Researcher: The target is a C2H2-type domain-containing protein from Methanomicrobiales: MKAEQSDPKTHRPVVEIGTRESALCTICNVGTALERLHEVRKHVRGDHKRRLDDVAVVLRVVALEAQAMYAISDEEARAALRRERPGGG

The starting antibody Fv, numbered sequentially along each chain, is: VH: QVQLQQSGPRLVRPSQTLSLTCAISGDSVSSRGSFWSWIRQSPSRGLEWLGRTYYFGSWRNYYAVSVKSRITVNPDTSRNQFTLQLNSVTPEDTALYYCAREDLGDNLELYFQYWGQGTLVTVSS VL: QSALTQPASVSGSPGQSITISCTGTSSDVRDLASASWYQQHPDKAPKVLLYDVSKRPSGVSSRFSGSKSGNTASLTISGLQAEDQADYHCSSSDSSGLDVFGGGTKLTVL

Computed backbone of the complex, before any changes:
């Protein structure tokens, strides 16, 4: 059973909590965060690069835990990280 | 710099429990993003991953199917180490045992970044 | 018996390039997107050469490179040197997130 609701601020459907689809969305959002972090990293120096790398590690563990919770395959998790979802956009 | 120092007995009798310790310096056993594993190596089976523990809000454990009924990997935050217990050993458990830290790569893949020095354990009467 | 198959041995002469393969032989390791490679000299612990198929940790020579095609990952060593003589192991995760090693490849430099 799946309830779809639009987020009032973005008009995006709300994914049902505690589902495989919500875990894939989490991995997808981590992918977006990592991409933005990577872009910032290109423009900072020294100690800040290391701090950004530490954040990236934690983000990747969040994605790994979401993958493990629903037994999402490595191939599917990598696709979600790259936001290669059907109809996504 | 992360370093892993192993200790434990080198001779264990059949049916006993093999216990090894891996002391960690340069990192914390509870660091998020650090995964703590045991691997063994024998001429007949090569490298064989046995299991891991790691902390992410709570402790998680993964064990190889071949040893799942006999293995425990335990963290010890107060001593900053982790241990291997392998119950009911037989001569087929004779091997060179390594501890290692696994790191999580960019594509959610674990790899063995740091290794202990190895401990040769013989299971014999 | 390993879900990852490597040749038992390979050889090459100094200055040549050699390639060691690692092939997933079961449905549980079919992807190999997580392949990693380790070098092991006699009486030493393994040392990581590559992770995520082709990425080198800091301090690993650019002579070591990796690639993947289908269910086969490859380690290429260019400009072969005497000190490259060692055992080479590949590793990947199975579909349940459990790690698996290949059987190992002995590289002889002649």
């Amino acid at each position: 059973m799946k309830a779809e609701q639009s987020d009032p601020k973005t008009h995006r459907p709300v994914v049902e909590i505690g589902t495989r689809e919500s875990a894939l969305c989490t991995i997808c959002n981590v992918g977006t965060a990592l991409e933005r972090l990577h872009e910032v990293r290109k423009h900072v120096r020294g100690d800040h690069k290391r701090r950004l790398d530490d954040v990236a590690v934690v983000l990747r563990v969040v994605a790994l835990e979401a993958q493990a919770m629903y037994a999402i395959s490595d191939e599917e998790a990598r696709a979600a990280l790259r936001r290669e979802r059907p109809g996504g956009g | 710099q992360v370093q892993l120092q192993q200790s434990g007995p080198r001779l264990v009798r059949p049916s006993q429990t093999l216990s090894l310790t891996c002391a960690i310096s340069g990192d914390s056993v509870s660091s998020r993003g650090s995964f703590w594993s045991w691997i063994r190596q024998s001429p007949s089976r090569g490298l064989e991953w046995l299991g891991r523990t790691y902390y992410f809000g709570s402790w998680r454990n993964y064990y190889a199917v071949s040893v799942k009924s006999r293995i425990t990997v335990n963290p010890d935050t107060s001593r900053n180490q982790f241990t291997l217990q392998l119950n009911s050993v037989t001569p087929e458990d004779t091997a060179l045992y390594y501890c290692a830290r696994e790191d999580l790569g960019d594509n959610l893949e674990l790899y063995f970044q740091y290794w202990g020095q190895g401990t040769l354990v013989t299971v014999s009467s | 018996q390993s879900a990852l198959t490597q040749p038992a041995s390979v050889s090459g002469s100094p200055g040549q390039s050699i390639t060691i393969s690692c092939t997933g032989t079961s449905s549980d390791v079919r992807d190999l997107a997580s392949a990693s490679w380790y070098q092991q000299h006699p009486d030493k612990a393994p040392k990581v050469l590559l992770y995520d198929v082709s990425k080198r940790p800091s301090g690993v020579s650019s002579r070591f490179s990796g690639s993947k095609s289908g269910n086969t990952a490859s380690l290429t060593i260019s400009g072969l040197q005497a000190e490259d003589q060692a055992d080479y192991h590949c590793s990947s995760s199975d579909s349940s997130g459990l790690d698996v090693f290949g059987g190992g490849t002995k590289l002889t430099v002649l």

Modeller: All the structures and changes in binding here are predictions, not measurements.

Researcher: Heavy-chain E109, in CDR-H3, forms a salt bridge with target R78. What does E109S do?

Modeller: It is predicted to bind far better, and becomes the template, the design we build on. Serine only grazes R78, so the contacts don't explain the gain. Possibly the glutamate's charge costs more at this site than its salt bridge repays.

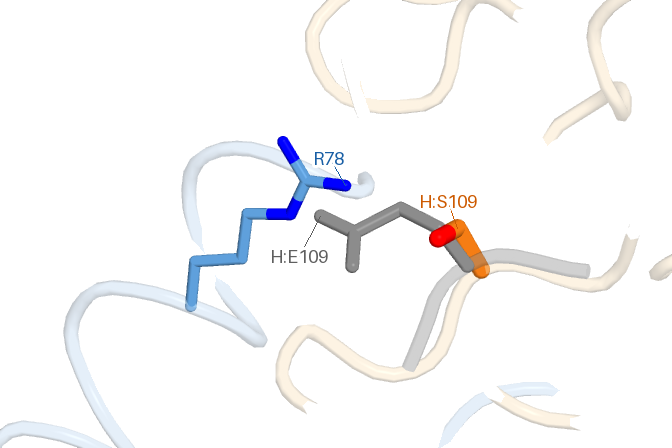
Heavy-chain E109S beside target R78, with the old side chain gray, the new one orange and the target's residues blue. Each close-up shows one of several predicted models, with close polar atoms joined by dashes; the text follows the consensus of the predictions, so the two can differ.

Researcher: In CDR-H2, heavy-chain F56 rests against target V58, V61 and V62. How does F56K fare?

Modeller: The predicted effect is strongly negative, so the template keeps F56. The variant has no reliable pose from which to read contacts, but these valines probably make a poor setting for a charged side chain.

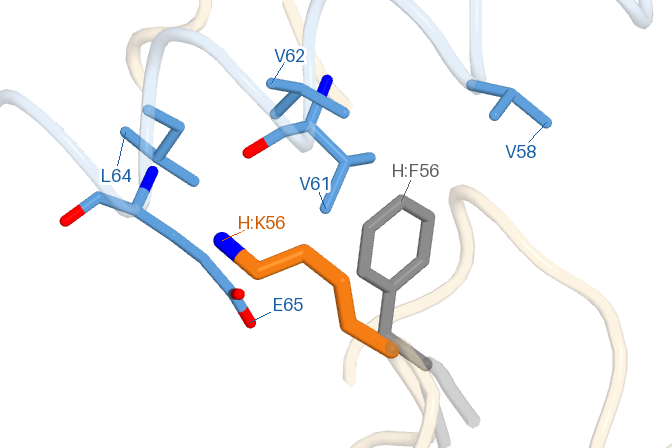
Heavy-chain F56K, laid onto the template's pose, with target V58, V61, V62, L64 and E65.

Researcher: What about heavy-chain R32I in CDR-H1, where arginine just brushes target V57 and V58?

Modeller: That replacement is computed to be favorable and joins the template. Isoleucine packs against V58, suggesting that a branched hydrocarbon suits this nonpolar surface better than a long, charged side chain.

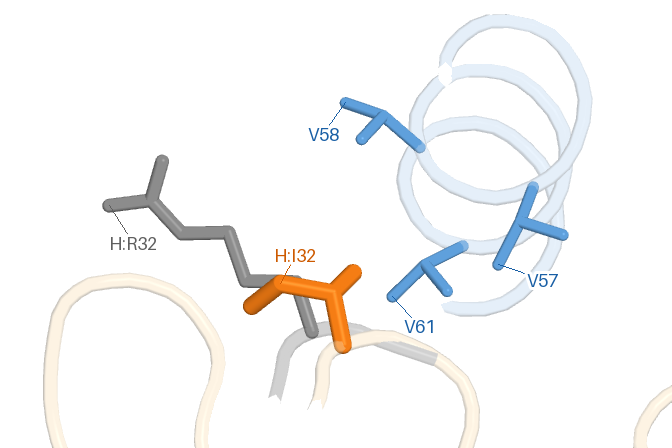
Heavy-chain R32I with target V57, V58 and V61.

Researcher: Light-chain S93, in CDR-L3, hardly reaches target D74. What happens with S93K?

Modeller: The variant is predicted to bind better and becomes the template. Lysine also makes only marginal contact with D74, while light-chain D31 now settles against that residue. A positive charge near these aspartates may help, though the lysine's direct contacts don't establish that.

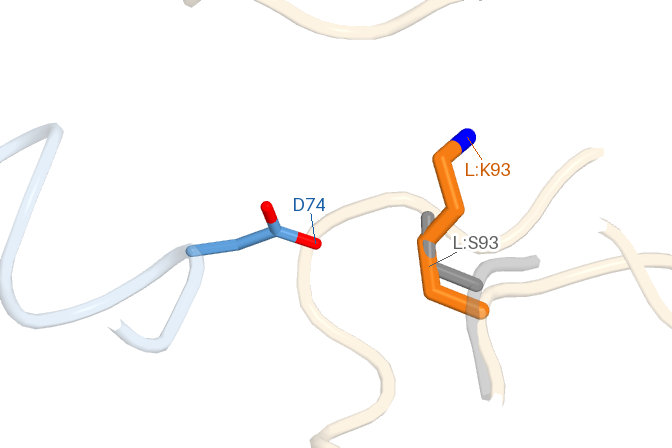
Light-chain S93K with target D74.

Researcher: Heavy-chain L108, in CDR-H3, lies against target R60, A63 and L81. And L108Y?

Modeller: It is predicted to be harmful, so leucine stays. Tyrosine keeps those partners, adds target L64, Q67 and A77, and hydrogen-bonds to the A77 backbone. The backbone of heavy-chain G105 also gains a hydrogen bond to target R60. However, heavy-chain L104 loses its packing with target V61 and L64, and heavy-chain D106 its salt bridge to target R60. The larger ring seems to fit at its neighbors' expense.

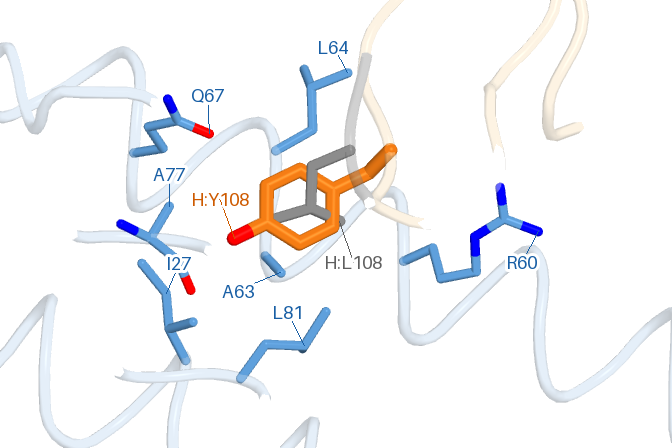
Heavy-chain L108Y among target R60, A63, L64, Q67, A77 and L81.

Researcher: The antibody's own R60, in heavy-chain CDR-H2, makes a salt bridge to target E65. What does R60K change?

Modeller: Predicted binding is about the same, and the template keeps arginine. Lysine preserves the bridge, so either positive side chain appears to serve.

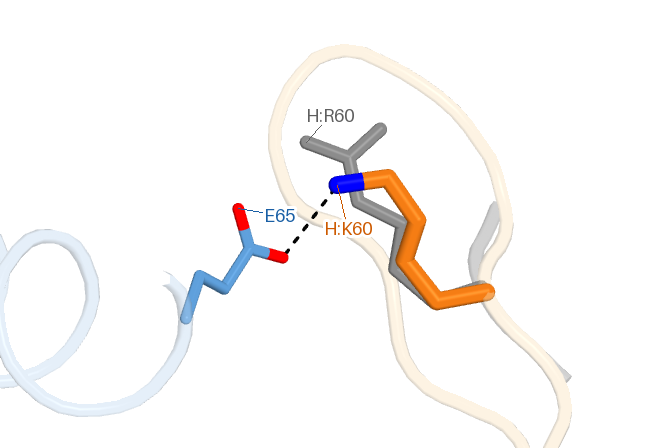
Heavy-chain R60K with target E65.

Researcher: Returning to heavy-chain L108 and its packing with target R60, A63 and L81, how does L108M do?

Modeller: It is predicted to be harmless, but offers no advantage and isn't kept. Methionine touches target A63, L64 and A77. Heavy-chain D106 gains packing with target R60, while heavy-chain L104 loses it with target L64. A flexible hydrophobic chain is probably easier to accommodate here than tyrosine's rigid ring.

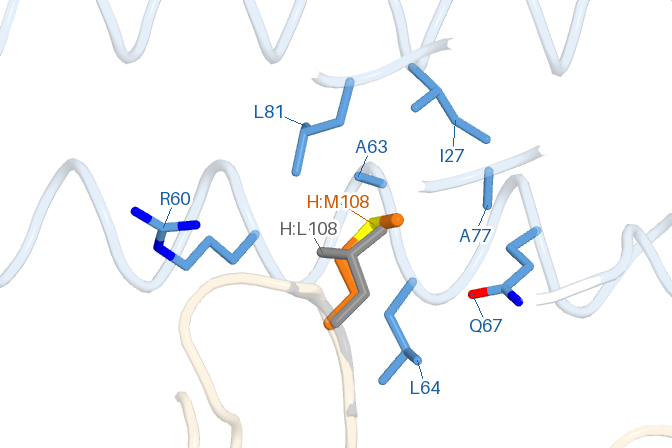
Heavy-chain L108M among target R60, A63, L64, A77 and L81.

Researcher: Light-chain R30, in CDR-L1, hydrogen-bonds to the target's I72 backbone, leans on S73 and forms a salt bridge with D74. What follows from R30G?

Modeller: The predicted effect is neutral, leaving the template as it is. Glycine has no lasting contact with the target, but light-chain K93 now bridges to D74. Light-chain D31 shifts its packing from target D74 to E75, and light-chain A33 packs against target R78. These adjustments may make up for the missing arginine.

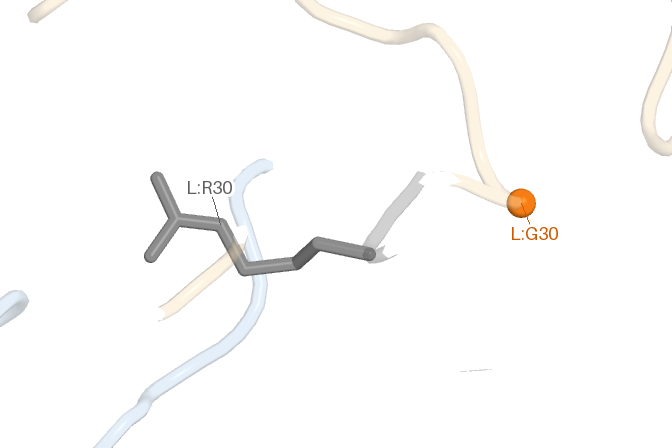
Light-chain R30G, with the template laid onto the new pose and no target residue near enough to draw.

Researcher: And light-chain S95T in CDR-L3, where serine skims target A71?

Modeller: Computed binding hardly moves, so serine remains. Threonine meets A71 just as lightly, and its extra methyl group presumably finds little to do.

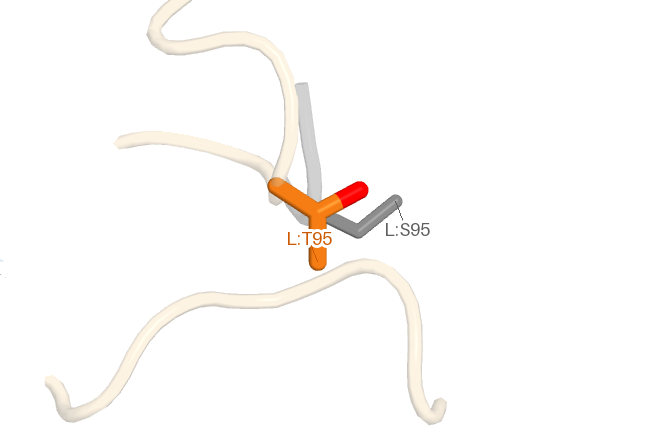
Light-chain S95T, with no target residue close enough to show.

Researcher: In CDR-L1, light-chain D31 hydrogen-bonds to the backbone of target D74 and E75, and presses against D74 despite their shared charge. What about D31S?

Modeller: It is predicted to bind about equally well and isn't carried forward. Serine hydrogen-bonds to E75. Relief from charge repulsion may offset the lost backbone bonds and packing.

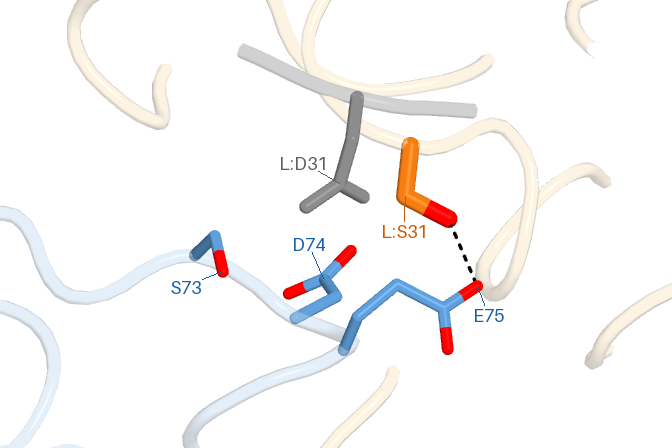
Light-chain D31S with target S73, D74 and E75.

Researcher: Heavy-chain N107, in CDR-H3, sits against target R78 and hydrogen-bonds to it through its own backbone. How does N107E compare?

Modeller: It is computed to be neutral, so the template retains asparagine. Glutamate keeps those interactions and adds a salt bridge to target R82. That bridge may only just repay the cost of drawing the charges away from water.

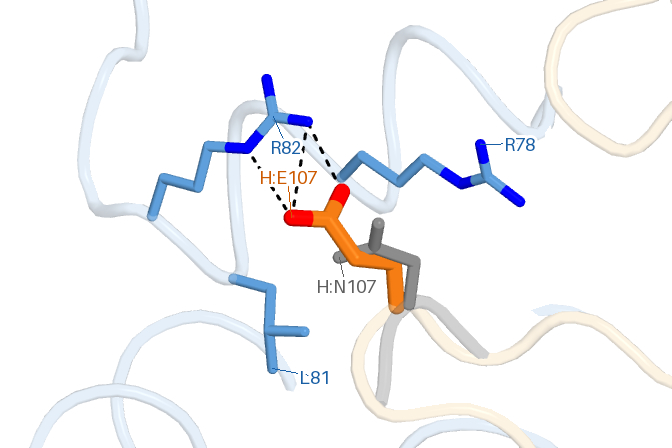
Heavy-chain N107E with target R78, L81 and R82.

Researcher: Back at light-chain R30, which engages target I72, S73 and D74, what does R30Y do?

Modeller: Predicted binding stays roughly level, and the template is unchanged. Tyrosine finds no stable partner on the target. Target R78 loses its hydrogen bond with heavy-chain N107 and its salt bridge with light-chain D52. Meanwhile, heavy-chain Y62 gains packing with target A68, and light-chain D31 and A33 with target E75, D31 giving up its packing with D74. As with glycine, gains elsewhere seem to balance the losses.

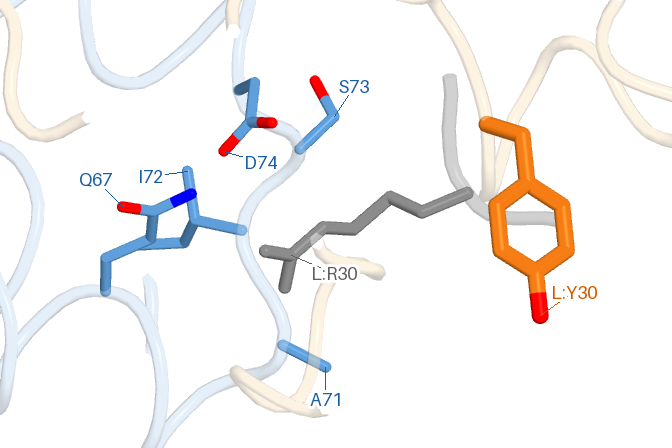
Light-chain R30Y with target Q67, A71, I72, S73 and D74.

Researcher: The template's heavy-chain S109 has only a glancing contact with target R78. What about S109M?

Modeller: The replacement is predicted to make little difference, and serine stays. Methionine also just grazes R78, while light-chain D31 loses its packing with target D74, and light-chain framework residue K68 its salt bridge to target E75. Since serine and methionine fare alike, the earlier gain probably comes from removing glutamate's charge rather than from shrinking the side chain.

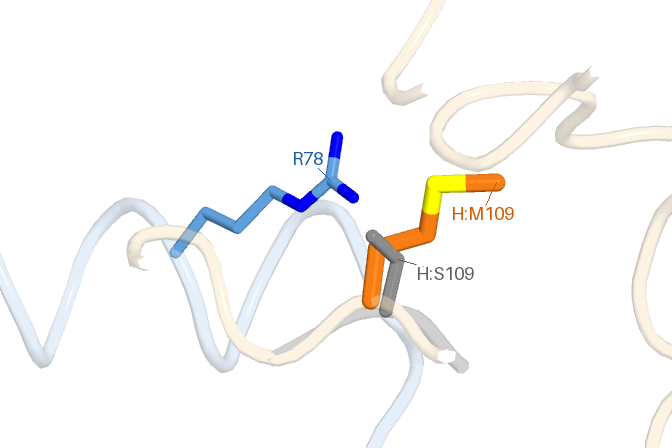
Heavy-chain S109M with target R78.

Researcher: The backbone of light-chain A33, in CDR-L1, hydrogen-bonds to target R78. How does A33R turn out?

Modeller: It is computed to be unfavorable, so alanine remains. Arginine keeps that bond and adds packing with target E75 and R78, but the bridge from light-chain K68 to E75 disappears. That loss, or placing a bulky positive group beside R78, may outweigh the added contact.

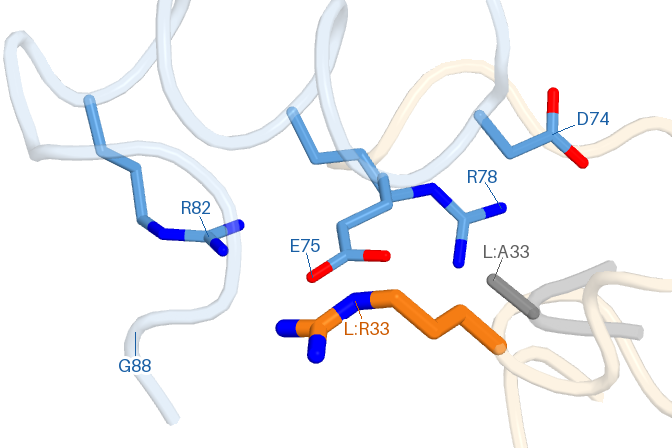
Light-chain A33R with target D74, E75, R78 and R82.

Researcher: In this template, heavy-chain F56 covers target V58, V61, V62 and E65. What is the effect of F56H?

Modeller: The variant is predicted to bind far worse and is set aside. Of those partners, histidine keeps only V61. Light-chain D31 also loses its packing and hydrogen bond with target D74, and light-chain K68 its bridge to target E75. Together with the lysine result, this suggests that the patch needs a large nonpolar surface, which a smaller, polar ring doesn't supply.

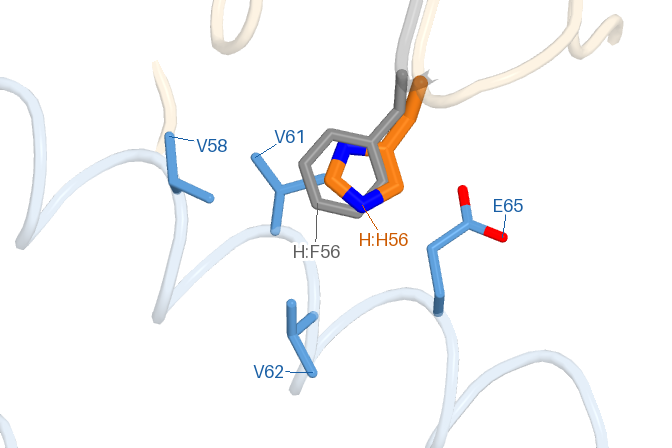
Heavy-chain F56H with target V58, V61, V62 and E65.

Researcher: Which design comes out best overall?

Modeller: The template carrying heavy-chain E109S and R32I with light-chain S93K. It is predicted to bind far better than the start, and its interface is modelled with confidence: VH: QVQLQQSGPRLVRPSQTLSLTCAISGDSVSSIGSFWSWIRQSPSRGLEWLGRTYYFGSWRNYYAVSVKSRITVNPDTSRNQFTLQLNSVTPEDTALYYCAREDLGDNLSLYFQYWGQGTLVTVSS VL: QSALTQPASVSGSPGQSITISCTGTSSDVRDLASASWYQQHPDKAPKVLLYDVSKRPSGVSSRFSGSKSGNTASLTISGLQAEDQADYHCSSKDSSGLDVFGGGTKLTVL

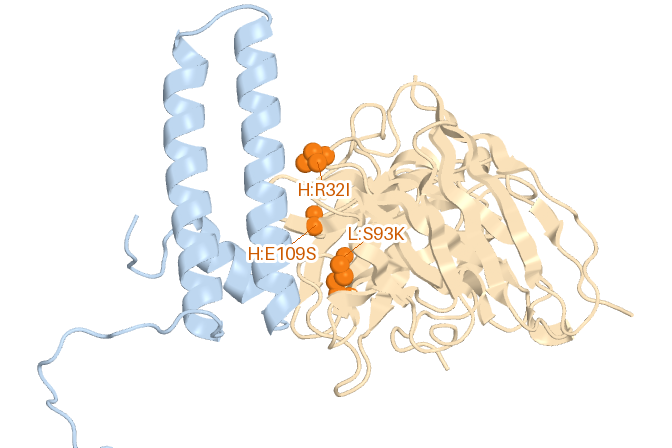
The whole final complex, with the target pale blue, the antibody pale orange and the side chains that differ from the start as orange spheres.

Researcher: So what does this target want from a binder?

Modeller: The predictions favor nonpolar side chains along the target helix from V58 to L64. On the heavy chain, that means isoleucine at 32, phenylalanine at 56, and leucine or methionine at 108. Heavy-chain F35 and L104 also pack there, though no variant tests them.

Charged and polar partners surround that patch. Target E65 pairs with heavy-chain Y54 and with arginine or lysine at heavy-chain 60, while target R60 pairs with heavy-chain D106. Light-chain D52 and K68 bridge to target R78 and E75 respectively. Near target D74, lysine is favored at light-chain 93, whereas light-chain 30 and 31 tolerate the replacements tried. Heavy-chain 109 does better uncharged.

The predictions argue against polar or charged replacements at heavy-chain 56, tyrosine at heavy-chain 108, glutamate at heavy-chain 109 and arginine at light-chain 33. They favor keeping the existing interface intact over adding contacts at its expense.